Student: The site we are examining on GpW protein includes its only tryptophan, on a helix near the N terminus.

The target sequence is MDPTVLAWALAQPAGTRAAVLAAAFTGGTTRVTFDGRTVEYRSLDELGRALSVLHTAENAAARRPSVTFASFSREGSR

Our starting antibody Fv, numbered sequentially along each chain, is VH: EVQLVESGGNLVQPGGSLRLSCEVSGFTFSKSSMSWVRQAPGQGLEWLSIIFGNGQTFYAESVKDRFTISRPDSKNTLYLQMNSLRAEDTGTYFCARVDFKPGSGMDVWGQGTTVTVSS VL: DIQMTQSPSSLSASVGDRVTITCQASQDIRNLLNWYQQKPGKAPKLLIYGASNLHTGVSSKFSGSGSGTHFTLTISSLQPEDIATYYCQQVYSLISSFGGGTKVEIK

The predicted pose of the binder on its target:
């Protein structure tokens, strides 16, 4: 587990996906509920990889123009 | 009341070993993250190690492979096993609780226990 | 390895002075920096987390600012009870590190 990814996730506001996954990781639980959905990871290693993917996605979004964020909101099918 | 009390500091010879204890009370220890920090006489703070509730650990390079942090589930006690001790390991050793609300701050500290490594 | 450099290493100021302490990181650590106060003979106390957020119960005389590689801790009006050594800590990695400390004295 990359200590910078975990440190980043633990620093995110309570209730965010990163914070929920990080709390599950540090607590040693592989069953995670977020936004009404439950995901059961096969291992803490798999959960850790999900955190790394989330960190990469957050960094990419943070470095892109605001137009990119508008594109993400179109993905939401509400 | 939240309390951390370190013990086990002693005089040891170079190459020796020592185990420090940190007794925990006043909060749920089993899910908390804990850290060790040391301070040489007249010097600054040095971060040493962290352990999570899942048992995963991280170490400063200066103590990696010589020190082991542990937290047996059946006790409210954090340990630091120190092997191959050197003169530069002399100092006061603090245990601390790490609060992962934003910031990962060490929000509760013990009073410290003193280790002296001398021939 | 993330190196944290504090300056000055020590300072002496008069009661009521505004005191500023700086901390420099060897790489971008975003806002993942904490400040601690250690009074003589005592354990450290958390003052500031996330570069600028006061920890619960800490006086608003303390303030923190900065991001990236340069950070400051400010004491708005120095009082005798503020005699201490102040440390920054990067938490950008769980393999953390402290700055060397800044000793603050009166006069």
């Amino acid at each position: 587990m990359d200590p910078t990814v975990l440190a980043w996730a633990l620093a995110q506001p309570a209730g965010t996906r990163a914070a929920v996954l990080a709390a599950a990781f540090t607590g040693g639980t592989t069953r995670v509920t977020f936004d009404g959905r439950t995901v059961e990871y096969r291992s803490l290693d798999e959960l850790g990889r999900a955190l790394s993917v989330l960190h990469t996605a957050e960094n990419a979004a943070a470095r892109r123009p605001s137009v990119t964020f508008a594109s993400f909101s179109r993905e939401g099918s509400r | 009341e939240v309390q951390l009390v370190e013990s086990g500091g002693n005089l040891v010879q170079p190459g020796g070993s020592l185990r420090l204890s940190c007794e925990v009370s006043g909060f749920t220890f089993s899910k908390s993250s804990m850290s060790w920090v040391r301070q040489a006489p007249g010097q600054g703070l040095e971060w040493l190690s962290i352990i999570f509730g899942n048992g995963q650990t991280f170490y400063a390079e200066s103590v990696k492979d010589r020190f082991t942090i542990s937290r047996p589930d059946s006790k409210n006690t954090l340990y630091l096993q120190m092997n191959s001790l050197r003169a530069e390991d002399t100092g006061t050793y603090f245990c601390a609780r790490v609060d992962f609300k934003p910031g990962s701050g060490m929000d509760v500290w013990g009073q410290g226990t003193t280790v002296t490594v001398s021939s | 390895d993330i190196q944290m450099t504090q300056s000055p290493s020590s300072l002496s100021a008069s009661v009521g002075d505004r005191v500023t302490i700086t901390c420099q990181a060897s790489q971008d650590i975003r806002n993942l920096l904490n400040w601690y106060q250690q009074k003589p003979g005592k354990a450290p106390k958390l003052l500031i987390y996330g570069a600028s957020n006061l920890h619960t119960g800490v006086s608003s005389k303390f303030s923190g600012s900065g991001s990236g590689t340069h950070f400051t801790l400010t004491i708005s009006s120095l009082q005798p009870e503020d005699i201490a050594t102040y440390y920054c800590q990067q938490v950008y990695s769980l393999i953390s590190s402290f700055g060397g400390g800044t000793k603050v004295e009166i006069k």

How should I read the outcomes?

Tutor: Every gain, loss or tie is a computational estimate, as is every structure. Each trial makes one mutation in the baseline, the best design so far.

Student: The starting design has no reliable pose, so light Val91 in CDR-L3 has no known partner. What does p.Val91Phe do?

Tutor: The mutant is predicted to bind better and becomes the baseline. Phe91 makes no consistent target contact, so any help is probably indirect, perhaps through shaping the loop.

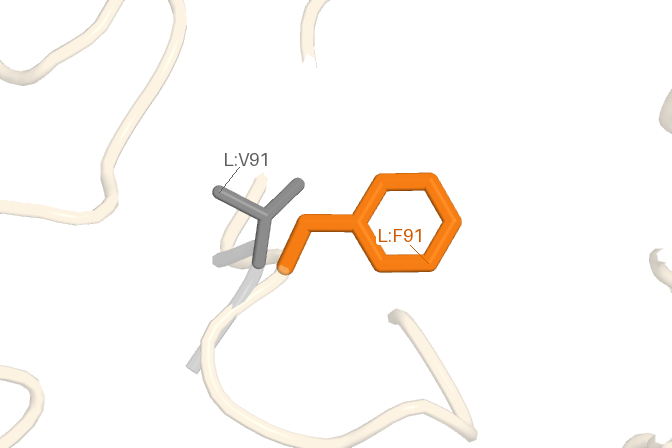
Light p.Val91Phe, with the old binder overlaid on the new pose and no target residue near enough to draw; close-ups show old side chains gray, new ones orange and target residues blue. The close-ups each come from a single predicted structure, whose polar contacts are dashed; only those that persist from model to model count as bonds in the text.

Student: Heavy Asn54 in CDR-H2 hydrogen-bonds to the target Phe25 backbone, and lies against Thr26 with a backbone-to-backbone bond. What about p.Asn54Phe?

Tutor: Binding is far less likely, by the model, and no dependable pose emerges. A phenyl ring cannot replace the amide's hydrogen bond and may be too bulky. Asn54 stays.

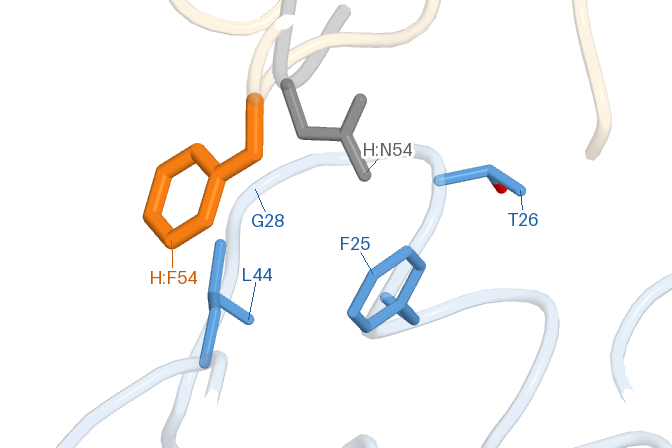
Heavy p.Asn54Phe beside target Phe25, Thr26, Gly28 and Leu44.

Student: In the same loop, heavy Phe58 rests on target Pro3. And p.Phe58Trp?

Tutor: The modelled interface improves greatly, so Trp58 is carried forward. It touches target Met1 as well as Pro3, and the broader ring plausibly covers more of this nonpolar patch.

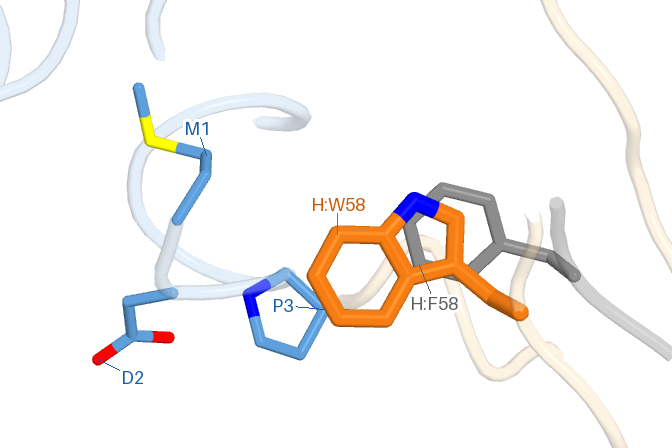
Heavy p.Phe58Trp near target Met1, Asp2 and Pro3.

Student: Heavy Gln56, also in CDR-H2, leans on target Phe25. How does p.Gln56Val fare?

Tutor: It is predicted to bind much worse, and we keep Gln56. Valine holds no lasting contact, perhaps because it is too short to reach the ring.

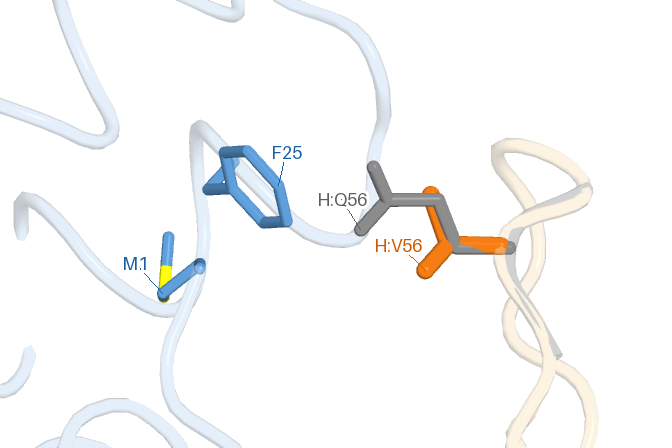
Heavy p.Gln56Val with target Met1 and Phe25.

Student: Heavy Phe52 in CDR-H2 contacts target Leu6, Leu10 and Thr26. What follows from p.Phe52Leu?

Tutor: The model rates binding more likely, and Leu52 joins the baseline. Only the Thr26 contact remains, so contacts don't explain the gain. A smaller side chain might let its neighbours settle more comfortably.

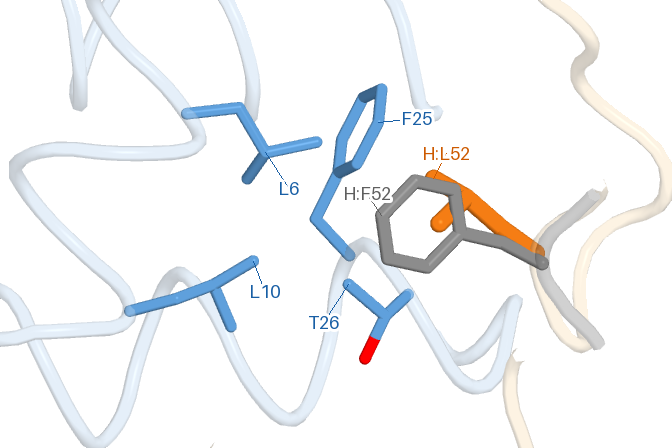
Heavy p.Phe52Leu among target Leu6, Leu10, Phe25 and Thr26.

Student: Heavy Asn54 retains its bonds to target Phe25 and Thr26, and now touches Leu44 too. What about p.Asn54Gly?

Tutor: The modelled interface deteriorates sharply, leaving the baseline as it is. Glycine keeps only the backbone bond to Thr26, though heavy Trp58 gains target Leu6. The amide's bonding and packing appear to matter.

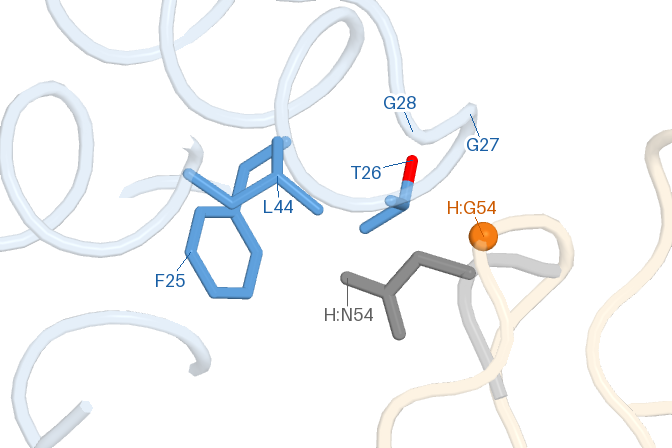
Heavy p.Asn54Gly near target Phe25, Thr26, Gly27 and Leu44.

Student: Light Ser93 in CDR-L3 sits against target Thr4. What happens with p.Ser93Gly?

Tutor: Predicted binding is far worse, so serine stays. Glycine only grazes target Pro3 and Ala7. Heavy Phe100 picks up target Thr26 and light Leu32 picks up Ala7, but heavy Leu52 loses Thr26, and light Arg30 and Leu94 lose their hydrogen bonds to target Asn59 and Pro3. A more flexible loop may let the whole interface shift.

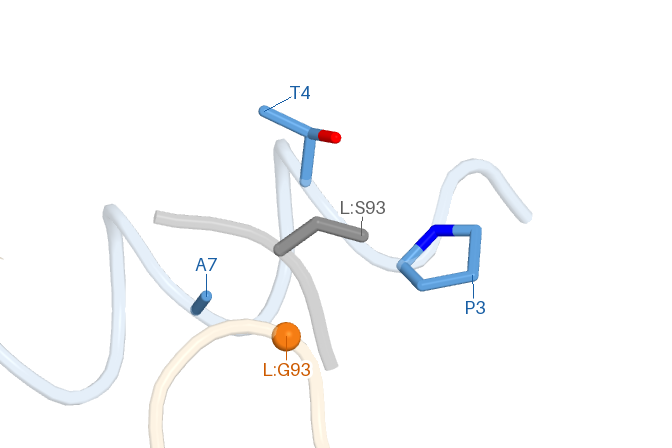
Light p.Ser93Gly beside target Pro3, Thr4 and Ala7.

Student: Heavy Gly53 in CDR-H2 bonds backbone to backbone with target Thr26. And p.Gly53Thr?

Tutor: That design is much less likely to bind, by the model, and is dropped. Threonine hydrogen-bonds to the Thr26 backbone, but the original pairing goes, as does heavy Leu52's contact there. A side chain probably crowds this close approach.

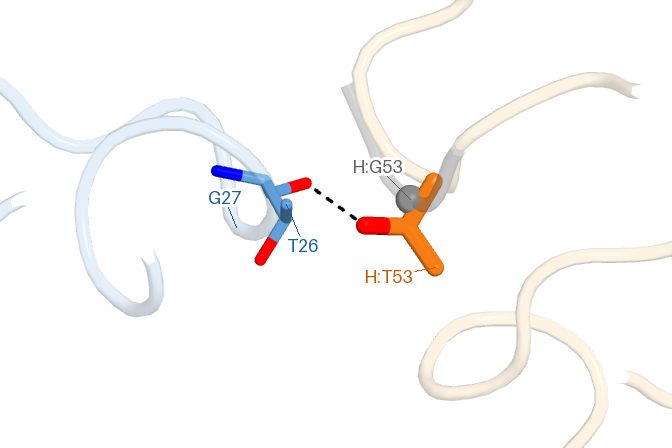
Heavy p.Gly53Thr with target Thr26 and Gly27.

Student: How does heavy p.Gly53Asp affect that same pairing with target Thr26?

Tutor: Here too the modelled interface deteriorates badly, so glycine remains. Aspartate touches Thr26 without the backbone bond, and heavy Leu52 again loses contact. Both mutations suggest there is little room here.

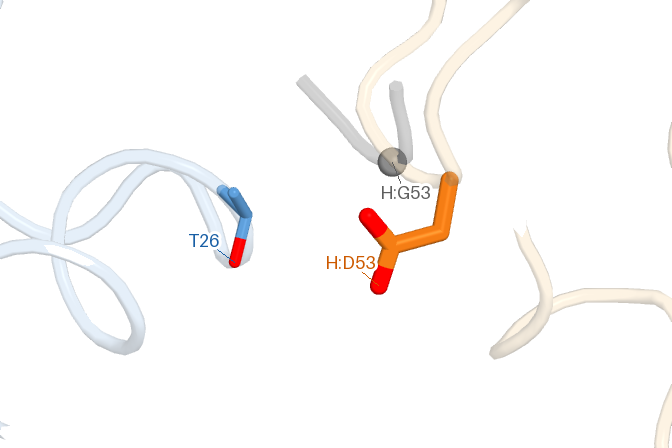
Heavy p.Gly53Asp against target Thr26.

Student: Light Leu94 in CDR-L3 nestles against target Pro3, Leu6 and Ala7, with a backbone-to-backbone bond to Pro3. What does p.Leu94Val give?

Tutor: It is predicted to bind worse, and we keep leucine. Valine preserves those contacts, while heavy Leu52, Trp58 and Phe100 gain target Phe25, Leu6 and Thr26 respectively. That doesn't explain the decline, though valine may fill the space less snugly.

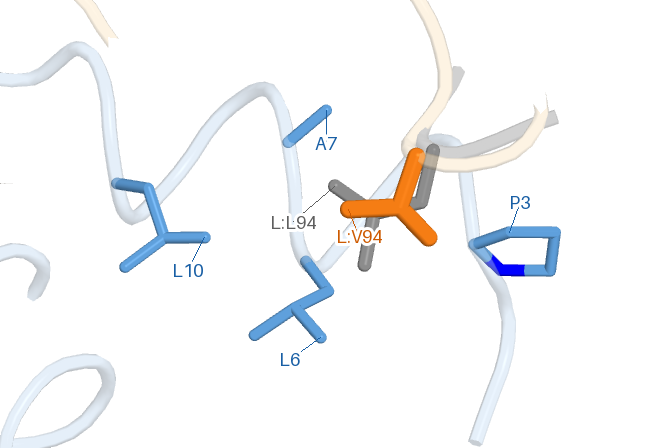
Light p.Leu94Val among target Pro3, Leu6, Ala7 and Leu10.

Student: Heavy Gln56 still lies on target Phe25. What about p.Gln56Tyr?

Tutor: Predicted binding is about the same, so the baseline stands. Tyrosine keeps Phe25, reaches target Met1 and hydrogen-bonds to Asp45, while heavy Leu52 also meets Phe25. These extra contacts bring no evident benefit.

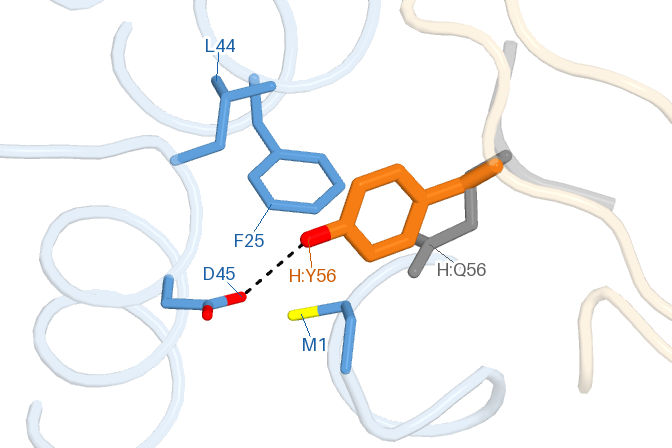
Heavy p.Gln56Tyr near target Met1, Phe25, Leu44 and Asp45.

Student: And heavy p.Gln56Ile, in place of that glutamine on target Phe25?

Tutor: The modelled interface is essentially level, and Gln56 stays. Isoleucine also touches Phe25. Reaching the ring seems to matter more than polarity, although valine's trial used an earlier baseline.

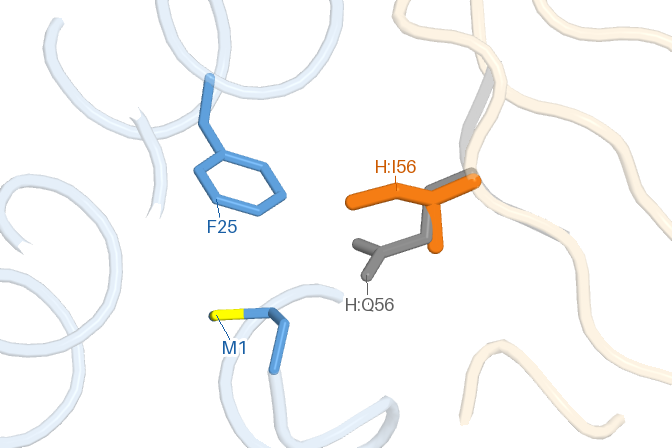
Heavy p.Gln56Ile with target Met1 and Phe25.

Student: Light Leu94 meets target Pro3, Leu6 and Ala7. What happens with p.Leu94Tyr?

Tutor: The model finds binding far less likely, so leucine is retained. No convincing pose remains. Tyrosine may be too large against this helix, where valine may be too small.

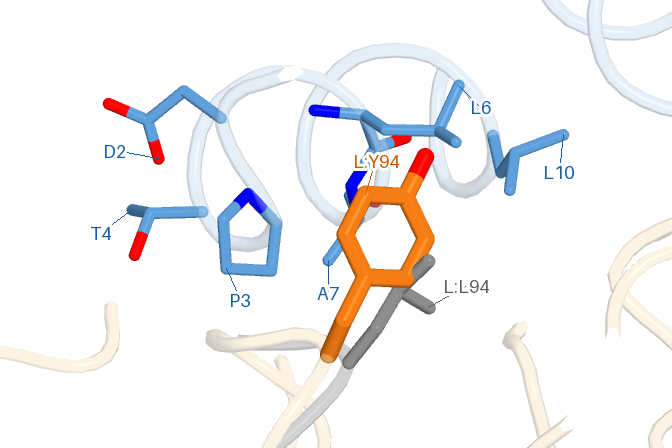
Light p.Leu94Tyr, overlaid on the baseline's pose, near target Pro3, Leu6, Ala7 and Leu10.

Student: Light Tyr92 in CDR-L3 touches target Thr4. How about p.Tyr92Phe?

Tutor: There is little change in predicted binding, and tyrosine stays. Phenylalanine still touches Thr4, suggesting the hydroxyl is dispensable.

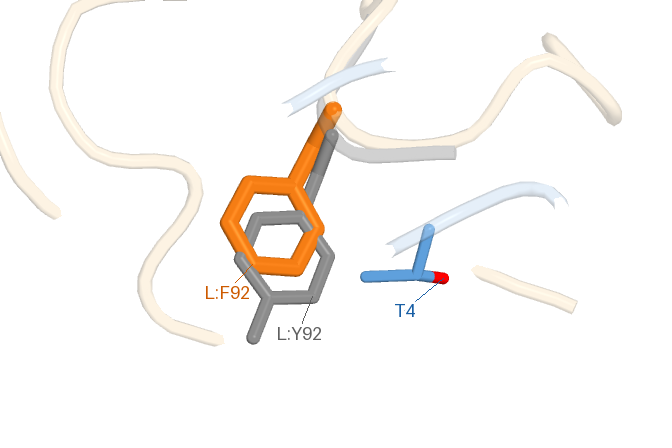
Light p.Tyr92Phe beside target Thr4.

Student: Heavy Asn54 bonds to target Phe25 and Thr26 and contacts Leu44. What does p.Asn54Arg do?

Tutor: It is predicted to bind far worse and is set aside. Arginine lies on target Thr26 and Gly27, bonding to the Gly27 backbone. Both original bonds vanish, along with heavy Gly53's bond to Thr26, so the long side chain probably displaces the loop.

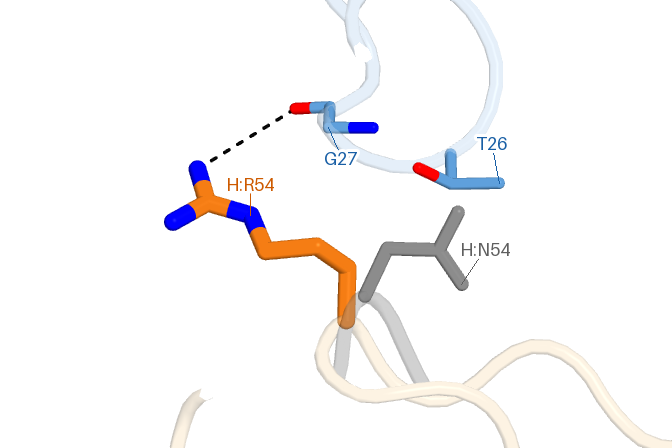
Heavy p.Asn54Arg, with the old binder overlaid on the new pose, near target Thr26 and Gly27.

Student: And heavy p.Asn54Lys, replacing the same partner of target Phe25, Thr26 and Leu44?

Tutor: A large deterioration appears in the modelled interface, so asparagine remains. Lysine touches target Thr26 and Gly27 without hydrogen bonds, and heavy Gly53's bond goes too. Every replacement tried suggests this spot suits a compact amide.

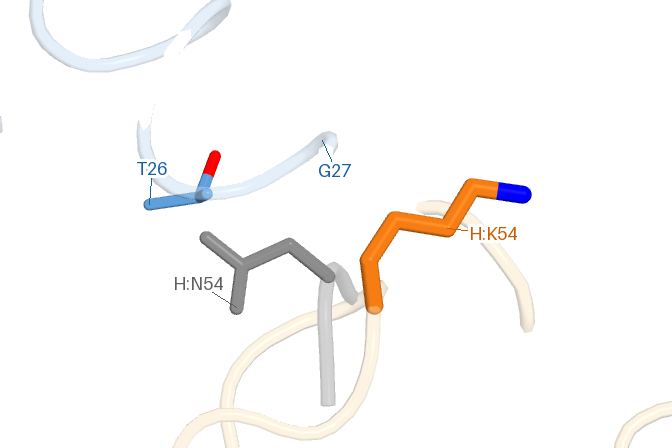
Heavy p.Asn54Lys, with the old binder overlaid on the new pose, near target Thr26 and Gly27.

Student: Heavy Trp58 covers target Met1 and Pro3. What comes of p.Trp58Asn?

Tutor: Binding becomes much less likely, by the model, and we keep tryptophan. The mutant has no trustworthy pose. A small polar group presumably cannot cover the patch as an aromatic ring does.

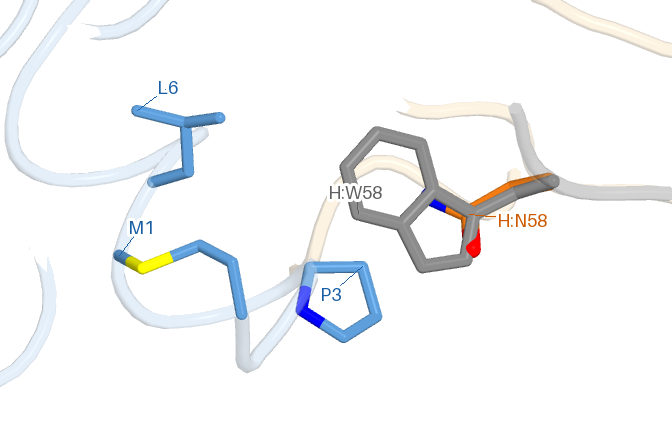
Heavy p.Trp58Asn, overlaid on the baseline's pose, near target Met1, Pro3 and Leu6.

Student: Light Arg30 in CDR-L1 hydrogen-bonds to target Asn59. What about p.Arg30Phe?

Tutor: Predicted binding is worse, so arginine stays. Phenylalanine finds no stable contact, even with the target's tryptophan, Trp8, nearby. Losing the hydrogen bond is the likely cost.

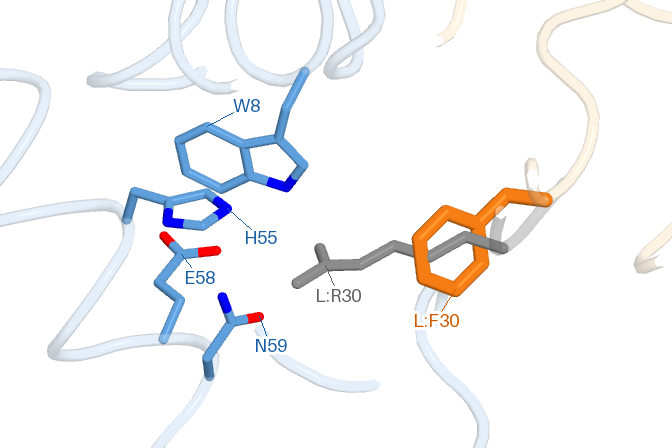
Light p.Arg30Phe near target Trp8, His55, Glu58 and Asn59.

Student: Which design comes out best overall?

Tutor: The one carrying light p.Val91Phe, heavy p.Phe58Trp and heavy p.Phe52Leu. It is predicted to bind far better than the start, with a confidently modelled interface.

Its sequence is VH: EVQLVESGGNLVQPGGSLRLSCEVSGFTFSKSSMSWVRQAPGQGLEWLSIILGNGQTWYAESVKDRFTISRPDSKNTLYLQMNSLRAEDTGTYFCARVDFKPGSGMDVWGQGTTVTVSS VL: DIQMTQSPSSLSASVGDRVTITCQASQDIRNLLNWYQQKPGKAPKLLIYGASNLHTGVSSKFSGSGSGTHFTLTISSLQPEDIATYYCQQFYSLISSFGGGTKVEIK

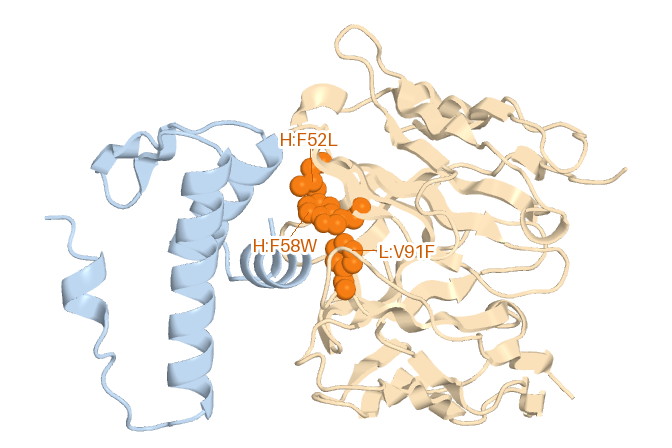
The final complex, with the target pale blue, the binder pale orange and side chains that differ from the start as orange spheres.

Student: So what does this target want from a binder?

Tutor: The predictions favor two main grips. One is backbone hydrogen bonding at target Phe25 and Thr26, using heavy Gly53, with no side chain, and Asn54, with its compact amide. Beside them, leucine is preferred to phenylalanine at heavy 52, and heavy 56 needs a side chain that reaches Phe25.

The other is largely nonpolar cover of the target's N-terminal end: a broad aromatic at heavy 58 on Met1 and Pro3, and a mid-sized leucine at light 94 on Pro3, Leu6 and Ala7. Light Ser93 and either tyrosine or phenylalanine at light 92 meet target Thr4. Light Ile95 on target Pro3 and heavy Phe100 on Leu10 add packing, though neither is varied here.

The predictions also favor light Phe91, apparently indirectly, and light Arg30 bonding to target Asn59. They argue against replacing heavy Gly53 or Asn54, valine at heavy 56, a small polar residue at heavy 58, glycine at light 93, resizing light Leu94, and assuming that more contacts make a better design.